User: A histidine follows the cysteine in this protein-tyrosine-phosphatase's signature loop, and a nanobody's CDR3 rests against it. How do changes to that nanobody fare?

Target: MDLDWPGCRNVRDVGGLPTADGRVVREGVLIRADSLQYLNADGIEAVRRSGVSRILDLRGDGEVAIAPTPFTGTPLAVRQSLADPADPDHGQATIVAACTWMLDKRPELFAAAVKAIADEQDGAVVVHCHGGKDRTGMIVALALSVAGVPEEEIVADYYLTQSRLAQWLEEQLAEEPEVAKHPEMIEFRDTRAESIVAILRHLDEKYGGPEAYLRHGGLTDEDLEKLRARLVA

Starting nanobody: EVQLQESGGGLVQAGGSLRLSCAASGSLFSIYATGWYRQAPGKQREVVAVISSRGRTNYVDSVKGRFTISRDNAKNTVYLQMNSLKPEDTAVYYCNVERYFGPPYREWGKGTLVTVSS

The two are predicted to dock like this:
């Protein structure tokens, strides 16, 4: 499950997760990660040894410009932002509200990210954002839902991030004392199981579930079948 | 809500220079990343130069060595010094602020036109 990529703190293969029909998610297909910007030479080699054939960078243009990864600009990495940089974002009061706002604002971008996982056949797809928590967590939750992984397993996988990022959050606050003065900014960085539960509830109530949401964003039945065949043994 | 106002655009001959300024309203400018983007007619808005809250800079390849971004947190201002201008630099230039830690935030200025004559 956890992968050791020196420079990263929140990397795991989602393979081995159970499906409701008694199968399992394949190993070596979908890897979730925090930002690859801190990879050292050993970390770059570790990515290459993991059989990775595609990296989906979910970060926005400004984030990538500030913090390129060793793979930015190479054929391995594809920028797949979940937001249009021209859109203003005035923030939401909670992480749940921010995530649901993103889902509602640009469903076609979320669908495109999931389609990119389905379309890749040569090796593992890495999906990452900054922390590997929320943007990554939403894409992973959508993919696992289509694979038939029960909600409690999706929530448990999302929550693994809490322990992986705890020390990193402390380090970030030490480097950014102005941010440390604002408890609401600290709370946005925390990982809470309730957040992904509420996000999944939003998808159910507004769209009829993750699969219906992805169809709303433009995925076809063929796309969804490709994703299932790729993810499930 | 941050308000952003660009200035310093105009008409300049190829090889010339311009300096853009972007004044930000409100508190907390020092914790934002900020940058300059441009949009040429018929094209999407693209990043030109960015500067982090801690002063780390990056540039699109086409402007490296010609453009310099800087910030003055005491004045809530970001600058873009544009040297050796080319006709392909013609665009509306927008400044922005973004926050990646805590509640996401992104806001844009209204833009300033730069025209580089051949």
């Amino acid at each position: 499950m956890d992968l050791d990529w020196p420079g990263c703190r929140n990397v795991r293969d989602v393979g081995g997760l159970p499906t409701a029909d008694g199968r399992v998610v394949r190993e070596g297909v979908l890897i979730r990660a925090d930002s690859l910007q801190y990879l050292n030479a050993d970390g770059i080699e570790a990515v290459r040894r993991s059989g990775v054939s595609r990296i989906l960078d979910l970060r926005g243009d400004g984030e990538v410009a500030i913090a390129p990864t060793p793979f930015t600009g190479t054929p391995l990495a594809v920028r797949q932002s979940l937001a249009d940089p021209a859109d203003p974002d005035h923030g939401q009061a909670t992480i749940v509200a921010a995530c649901t706002w993103m889902l509602d604002k640009r469903p076609e971008l979320f669908a495109a990210a999931v389609k990119a996982i389905a379309d890749e056949q040569d090796g593992a797809v890495v999906v990452h954002c900054h922390g590997g928590k929320d943007r990554t967590g939403m894409i992973v939750a959508l993919a696992l839902s289509v694979a038939g992984v029960p909600e409690e397993e999706i929530v448990a996988d999302y929550y693994l991030t809490q322990s992986r990022l705890a020390q990193w959050l402390e380090e970030q606050l030490a480097e950014e004392p102005e941010v440390a003065k604002h408890p609401e900014m600290i709370e946005f960085r925390d990982t809470r199981a309730e957040s992904i539960v509420a996000i999944l509830r939003h998808l159910d109530e507004k769209y009829g579930g993750p699969e219906a949401y992805l169809r709303h964003g433009g995925l076809t039945d063929e796309d969804l079948e490709k994703l299932r065949a790729r993810l499930v043994a | 809500e941050v308000q952003l106002q660009e200035s310093g655009g105009g008409l300049v001959q190829a090889g010339g220079s311009l300096r853009l300024s972007c004044a930000a309203s409100g508190s907390l400018f020092s914790i934002y990343a900020t940058g300059w983007y441009r949009q040429a007619p018929g094209k999407q808005r693209e990043v030109v130069a960015v500067i982090s809250s801690r002063g780390r800079t990056n540039y699109v390849d086409s402007v490296k060595g010609r453009f310099t971004i800087s910030r003055d947190n005491a004045k809530n201002t970001v600058y873009l010094q544009m040297n050796s201008l080319k006709p392909e630099d013609t665009a509306v230039y927008y400044c922005n602020v973004e926050r990646y830690f805590g509640p996401p935030y992104r806001e844009w200025g209204k833009g300033t036109l730069v025209t580089v004559s051949s």

Model: Structures and outcomes here all come from prediction, not measurement. Each trial is compared with the parent, the best design so far. Numbering is sequential along each chain, without an antibody scheme.

User: The first swap is S53R, in CDR2, where the serine has no steady partner. What happens?

Model: Predicted binding is about the same, so the parent stays. R53 and its neighbor R54 form salt bridges with target E176, but binder contacts with I66 and E176 are lost elsewhere, perhaps offsetting the gain.

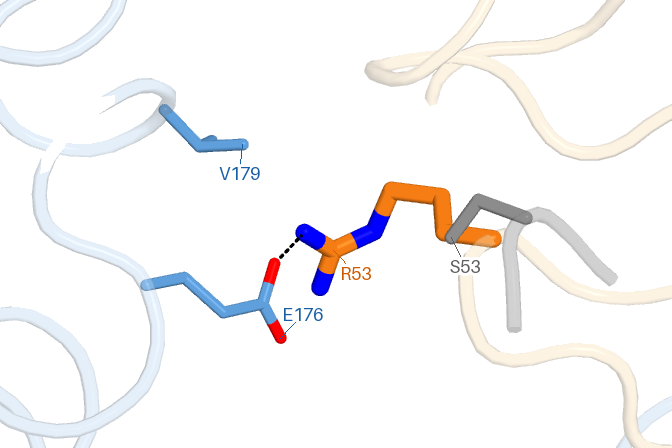
S53R near target E176 and V179, with the old side chain gray, the new one orange and target residues blue. Each close-up shows one of several predicted models, with close polar atoms joined by dashes; the description keeps to bonds found in a majority of the models.

User: What about F101L? This CDR3 ring lies against target H130, that loop histidine, plus E176 and R189.

Model: The modelled interaction holds level, and the swap is set aside. Leucine retains H130 and R189, suggesting that aromaticity is dispensable.

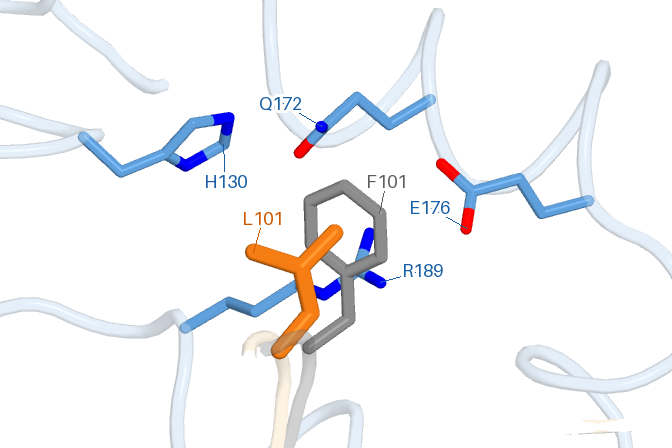
F101L with target H130, Q172, E176 and R189.

User: Next come V50S and G102E. CDR2's V50 rests on target A65 and I66, while CDR3's G102 grazes M185, F188 and R189.

Model: The pair is predicted to bind far worse and is dropped. No reliable pose emerges. Serine may weaken a hydrophobic patch, or glutamate may crowd the loop, but neither is tested alone.

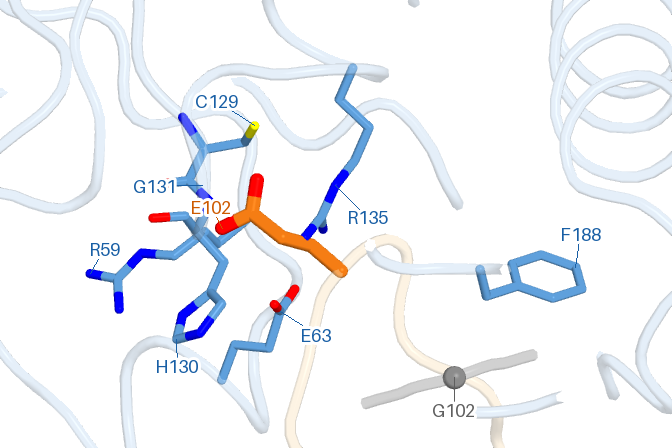
G102E laid onto the parent's pose, near target R59, E63, H130 and R135.

User: And R106H? This CDR3 arginine hydrogen-bonds to the target backbone at D84, P85, D87 and D89.

Model: By the model, it is about as likely to bind, so the parent stands. Histidine keeps only a contact with P85. The pose shifts, and new packing on target A98, M185 and F188 may compensate.

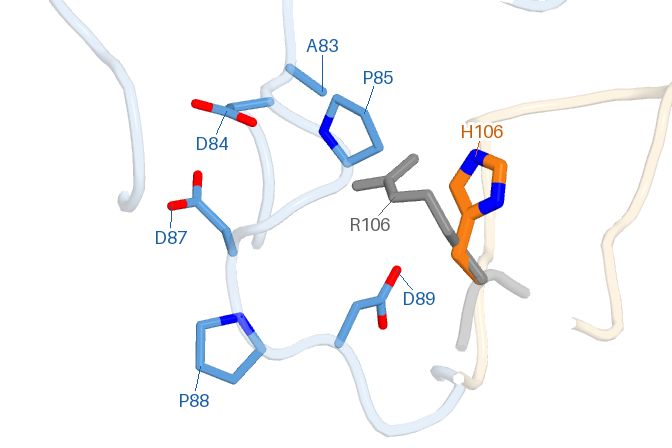
R106H beside the target loop containing D84, P85, D87 and D89.

User: How about R99M, where CDR3 leans on target M185?

Model: Predicted binding hardly moves, and R99 stays. Methionine also rests on M185, so that contact probably needs no charge.

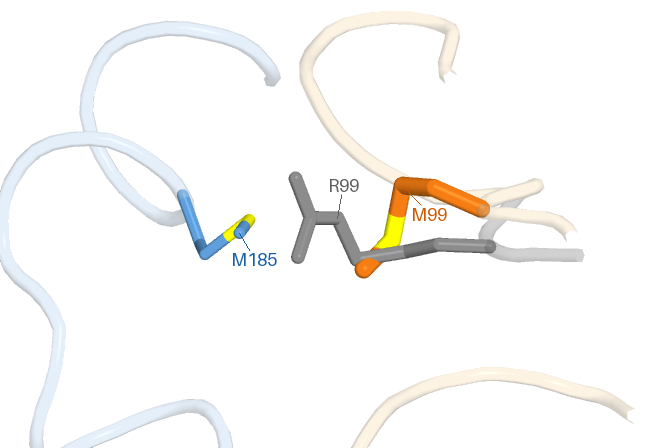
R99M next to target M185.

User: Suppose R54G and R106E come together. R54 hydrogen-bonds to the backbone of target E175, and R106 holds the loop around P85.

Model: The modelled interaction gets weaker, and both are discarded. The pose shifts, leaving each new residue scarcely in contact. Removing two positive charges and adding a negative one plausibly suits this acidic surface poorly, though the blame cannot be divided.

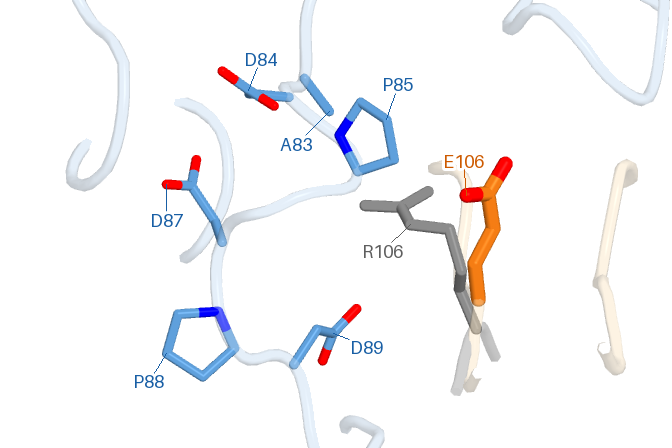
R106E facing target D84, P85, D87 and D89.

User: What does N58L do? This CDR2 asparagine sits on target A65 and hydrogen-bonds to its backbone.

Model: It is far less likely to bind, by the model, and is rejected. The binder has no dependable pose. Leucine's side chain cannot donate that hydrogen bond, which suggests the bond is an anchor.

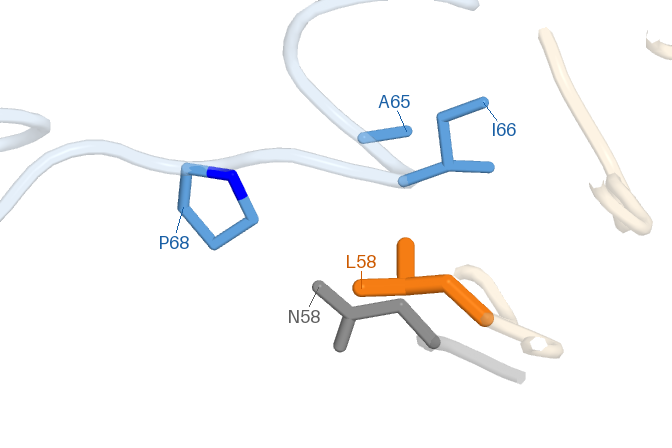
N58L near target A65, I66 and P68.

User: And P103V, at a CDR3 proline nestled against target M185 and F188?

Model: Predicted binding is roughly unchanged, so the proline stays. Valine meets target W101 in a different pose, so this says little about whether it fits the original spot.

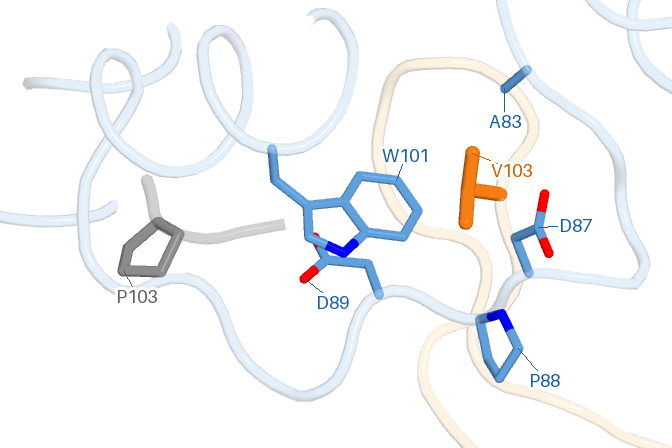
P103V near target D89 and W101, with the old binder laid onto the new pose.

User: What if R54I removes the hydrogen bond to target E175?

Model: The modelled interaction is much the same, and the parent remains. Isoleucine only skims E175 and E176, so that bond appears expendable.

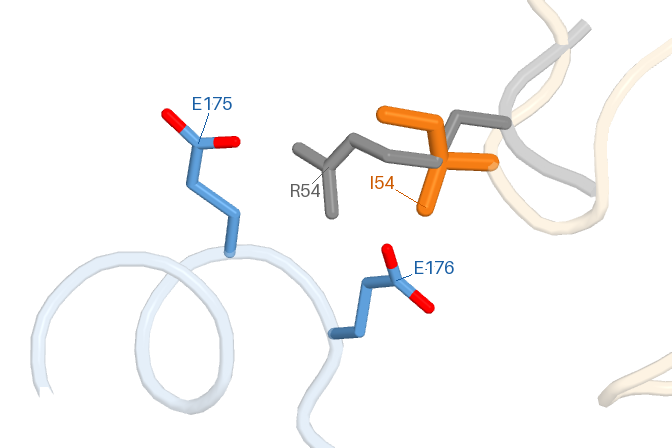
R54I beside target E175 and E176.

User: Now take G102S with Y105D, both in CDR3. The glycine makes only glancing contacts, and Y105 rests on target H90.

Model: This design is predicted to bind worse and is not kept. S102 meets F188, and D105 hydrogen-bonds to the backbone of G91 and Q92. But the pose shifts and binder E1 loses H90. Either swap could be responsible.

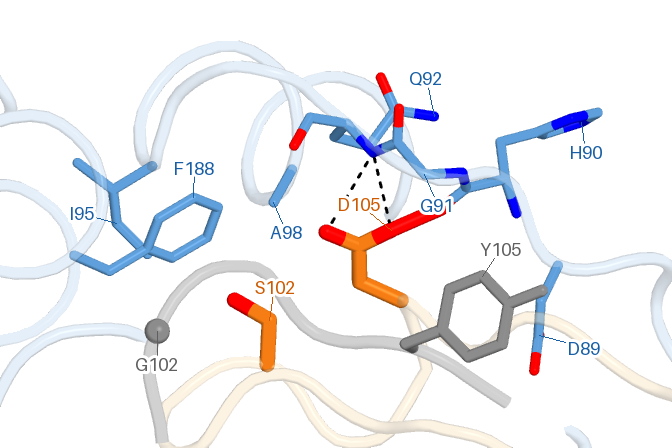
Y105D and G102S among target H90, G91, Q92 and F188.

User: What about S52T with G102K? CDR2's S52 touches target I66, and G102 lies near R189.

Model: By the model, binding becomes less likely, so neither is kept. T52 preserves the I66 contact, while K102 brings a positive charge against R189. Repulsion is plausible, but glutamate and serine at 102 also came in weaker pairs, so the loop may simply need glycine's small size or flexibility.

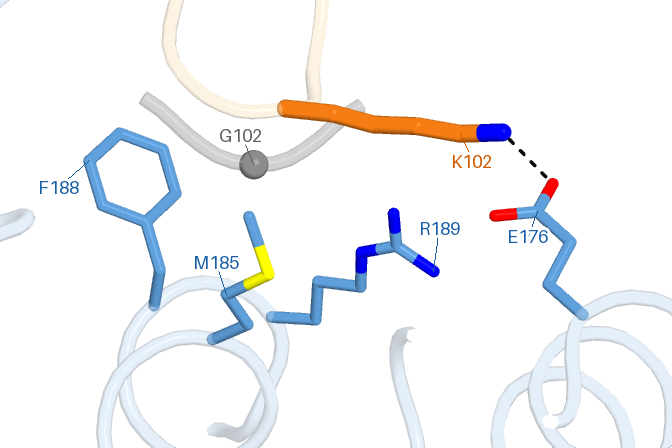
G102K with target E176, M185, F188 and R189.

User: Then there is A33L, in CDR1, where alanine only just reaches target I66.

Model: The modelled interaction gets stronger, making this the new parent. Leucine packs against G62 and I66, probably filling space that alanine left empty. CDR3's contacts also change, with P103 gaining target I95 and A98.

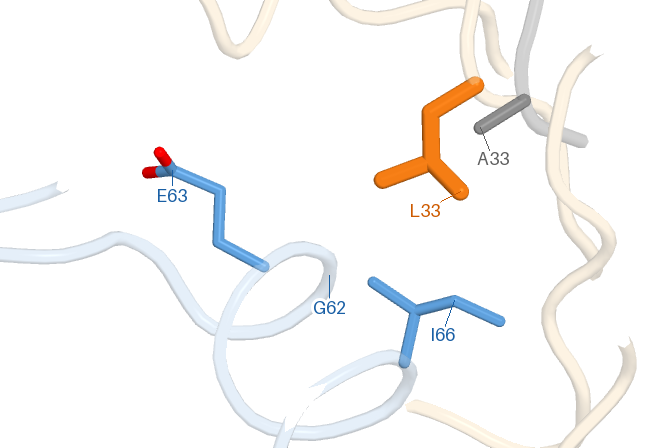
A33L with target G62, E63 and I66.

User: How do S53R and F101L fare together on this parent? S53 has no steady partner, and F101 now touches target M185 and R189.

Model: They are predicted to bind better, and both carry forward. R53 pairs with E176, L101 settles against W168, L169 and R189, and binder Y32 gains a hydrogen bond to E184. Each swap was neutral alone on the starting design, so the benefit may depend on their combination or on L33.

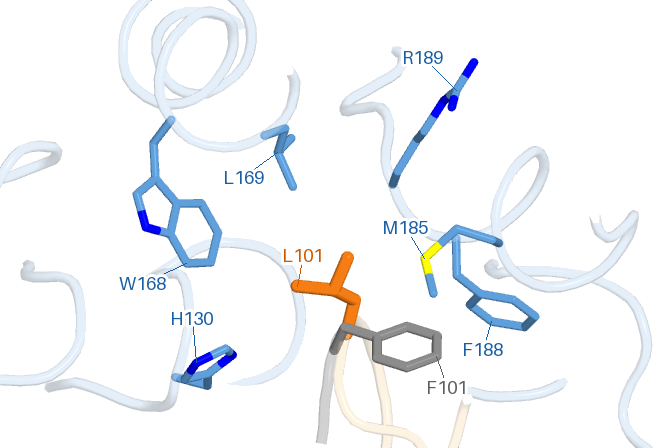
F101L among target H130, W168, L169 and R189.

User: Consider R56K with Y105F. CDR2's R56 touches target I66 and hydrogen-bonds to its backbone, while Y105 lies on H90.

Model: Modelled binding weakens, and the parent stays. K56 keeps both interactions, and F105 keeps H90 and adds G91. Binder S27 loses a hydrogen bond to H182 and N58 loses I66, but the contacts offer no clear explanation.

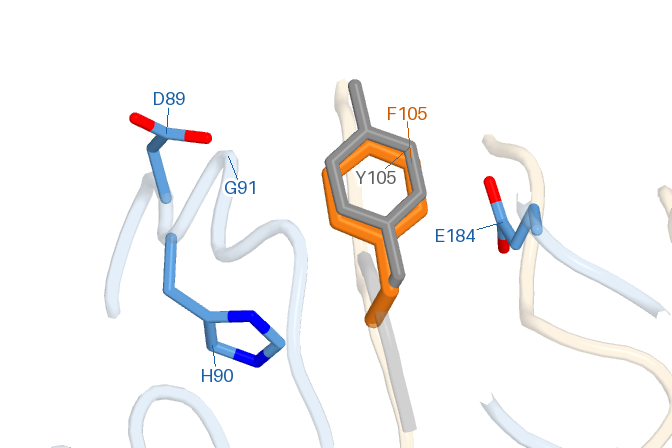
Y105F near target D89, H90, G91 and E184.

User: What of L28T? This CDR1 leucine lies against target E178 and H182.

Model: It is more likely to bind, by the model, and becomes the parent. Threonine hardly touches H182, while binder Y100 gains M185. A smaller, polar residue may suit this polar edge, or give CDR3 room to settle.

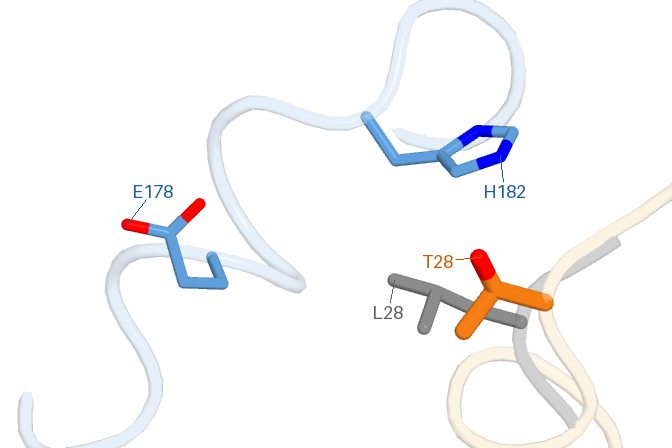
L28T beside target E178 and H182.

User: And P104G? In this parent, the CDR3 proline packs against target E63 and R135.

Model: It is predicted to bind far worse, so proline stays. Glycine merely brushes D89, A98 and M102, and binder V50 and N58 each lose a contact. Proline probably supplies both packing and the rigidity that shapes the loop.

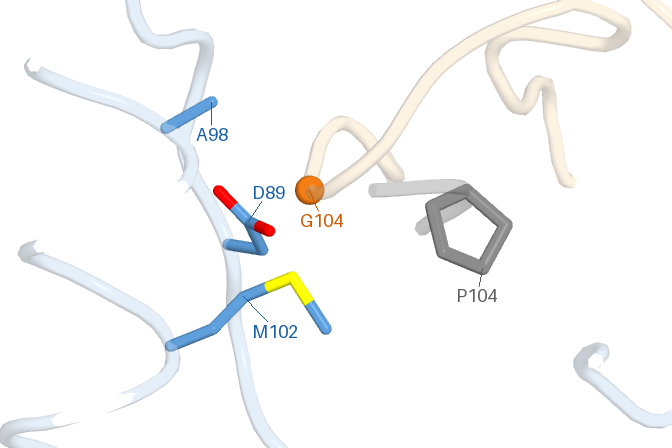
P104G near target D89, A98 and M102, with the old binder laid onto the new pose.

User: What happens with Y100M? This CDR3 tyrosine packs on target H130 and M185, and hydrogen-bonds to Q172 and, through its own backbone, to H130.

Model: The modelled interaction gets weaker, and the swap is dropped. Methionine touches E63 and H130 but loses both hydrogen bonds and M185. Tyrosine's ring and hydroxyl likely bridge this site in a way methionine cannot.

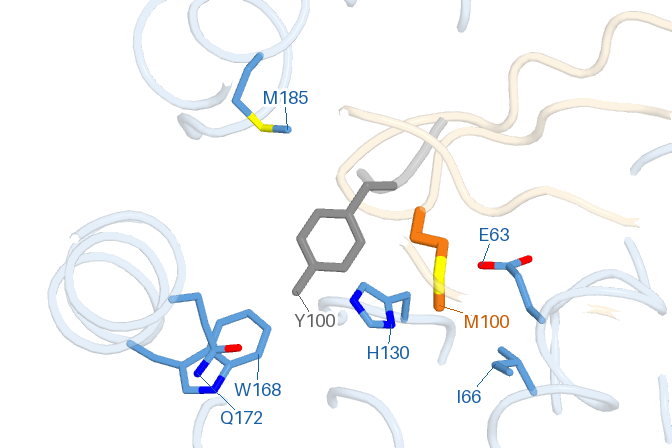
Y100M with target E63, H130, Q172 and M185.

User: Which design is best overall, and what does this target want?

Model: The best carries L28T, A33L, S53R and F101L. It is predicted to bind far better than the start, with a confidently modelled interface.

Final nanobody: EVQLQESGGGLVQAGGSLRLSCAASGSTFSIYLTGWYRQAPGKQREVVAVISRRGRTNYVDSVKGRFTISRDNAKNTVYLQMNSLKPEDTAVYYCNVERYLGPPYREWGKGTLVTVSS

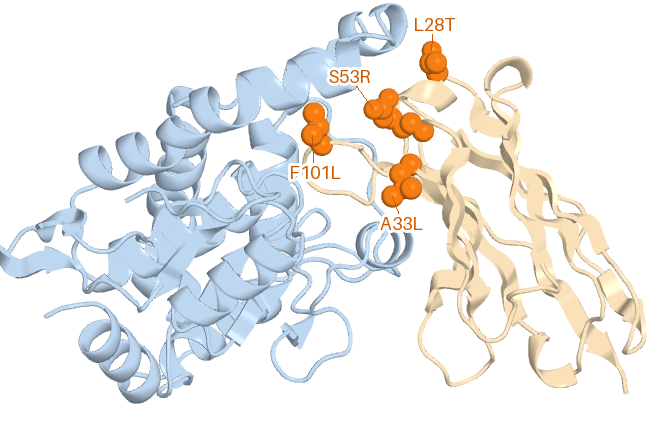
The final complex, with the target pale blue, the binder pale orange and side chains that differ from the start as orange spheres.

The predictions favor hydrophobic cover on the target's G62 to I66 stretch, from binder L33 and V50, with N58 hydrogen-bonding to the A65 backbone. In CDR3, they favor tyrosine at 100 against target H130 and Q172, and proline at 104 against E63 and R135. Arginine at 53 facing target E176 and leucine at 101 against L169 and R189 are favored as a pair, alongside L33. At 28, threonine is preferred to leucine.

Binder positions 54, 99 and 106 tolerated single swaps in the starting design. The predictions disfavor losing N58's amide, Y100's phenol or P104's ring. On the less certain evidence of paired swaps, they also argue against replacing G102 or Y105, or trading arginines for negative charge near the target's acidic loops.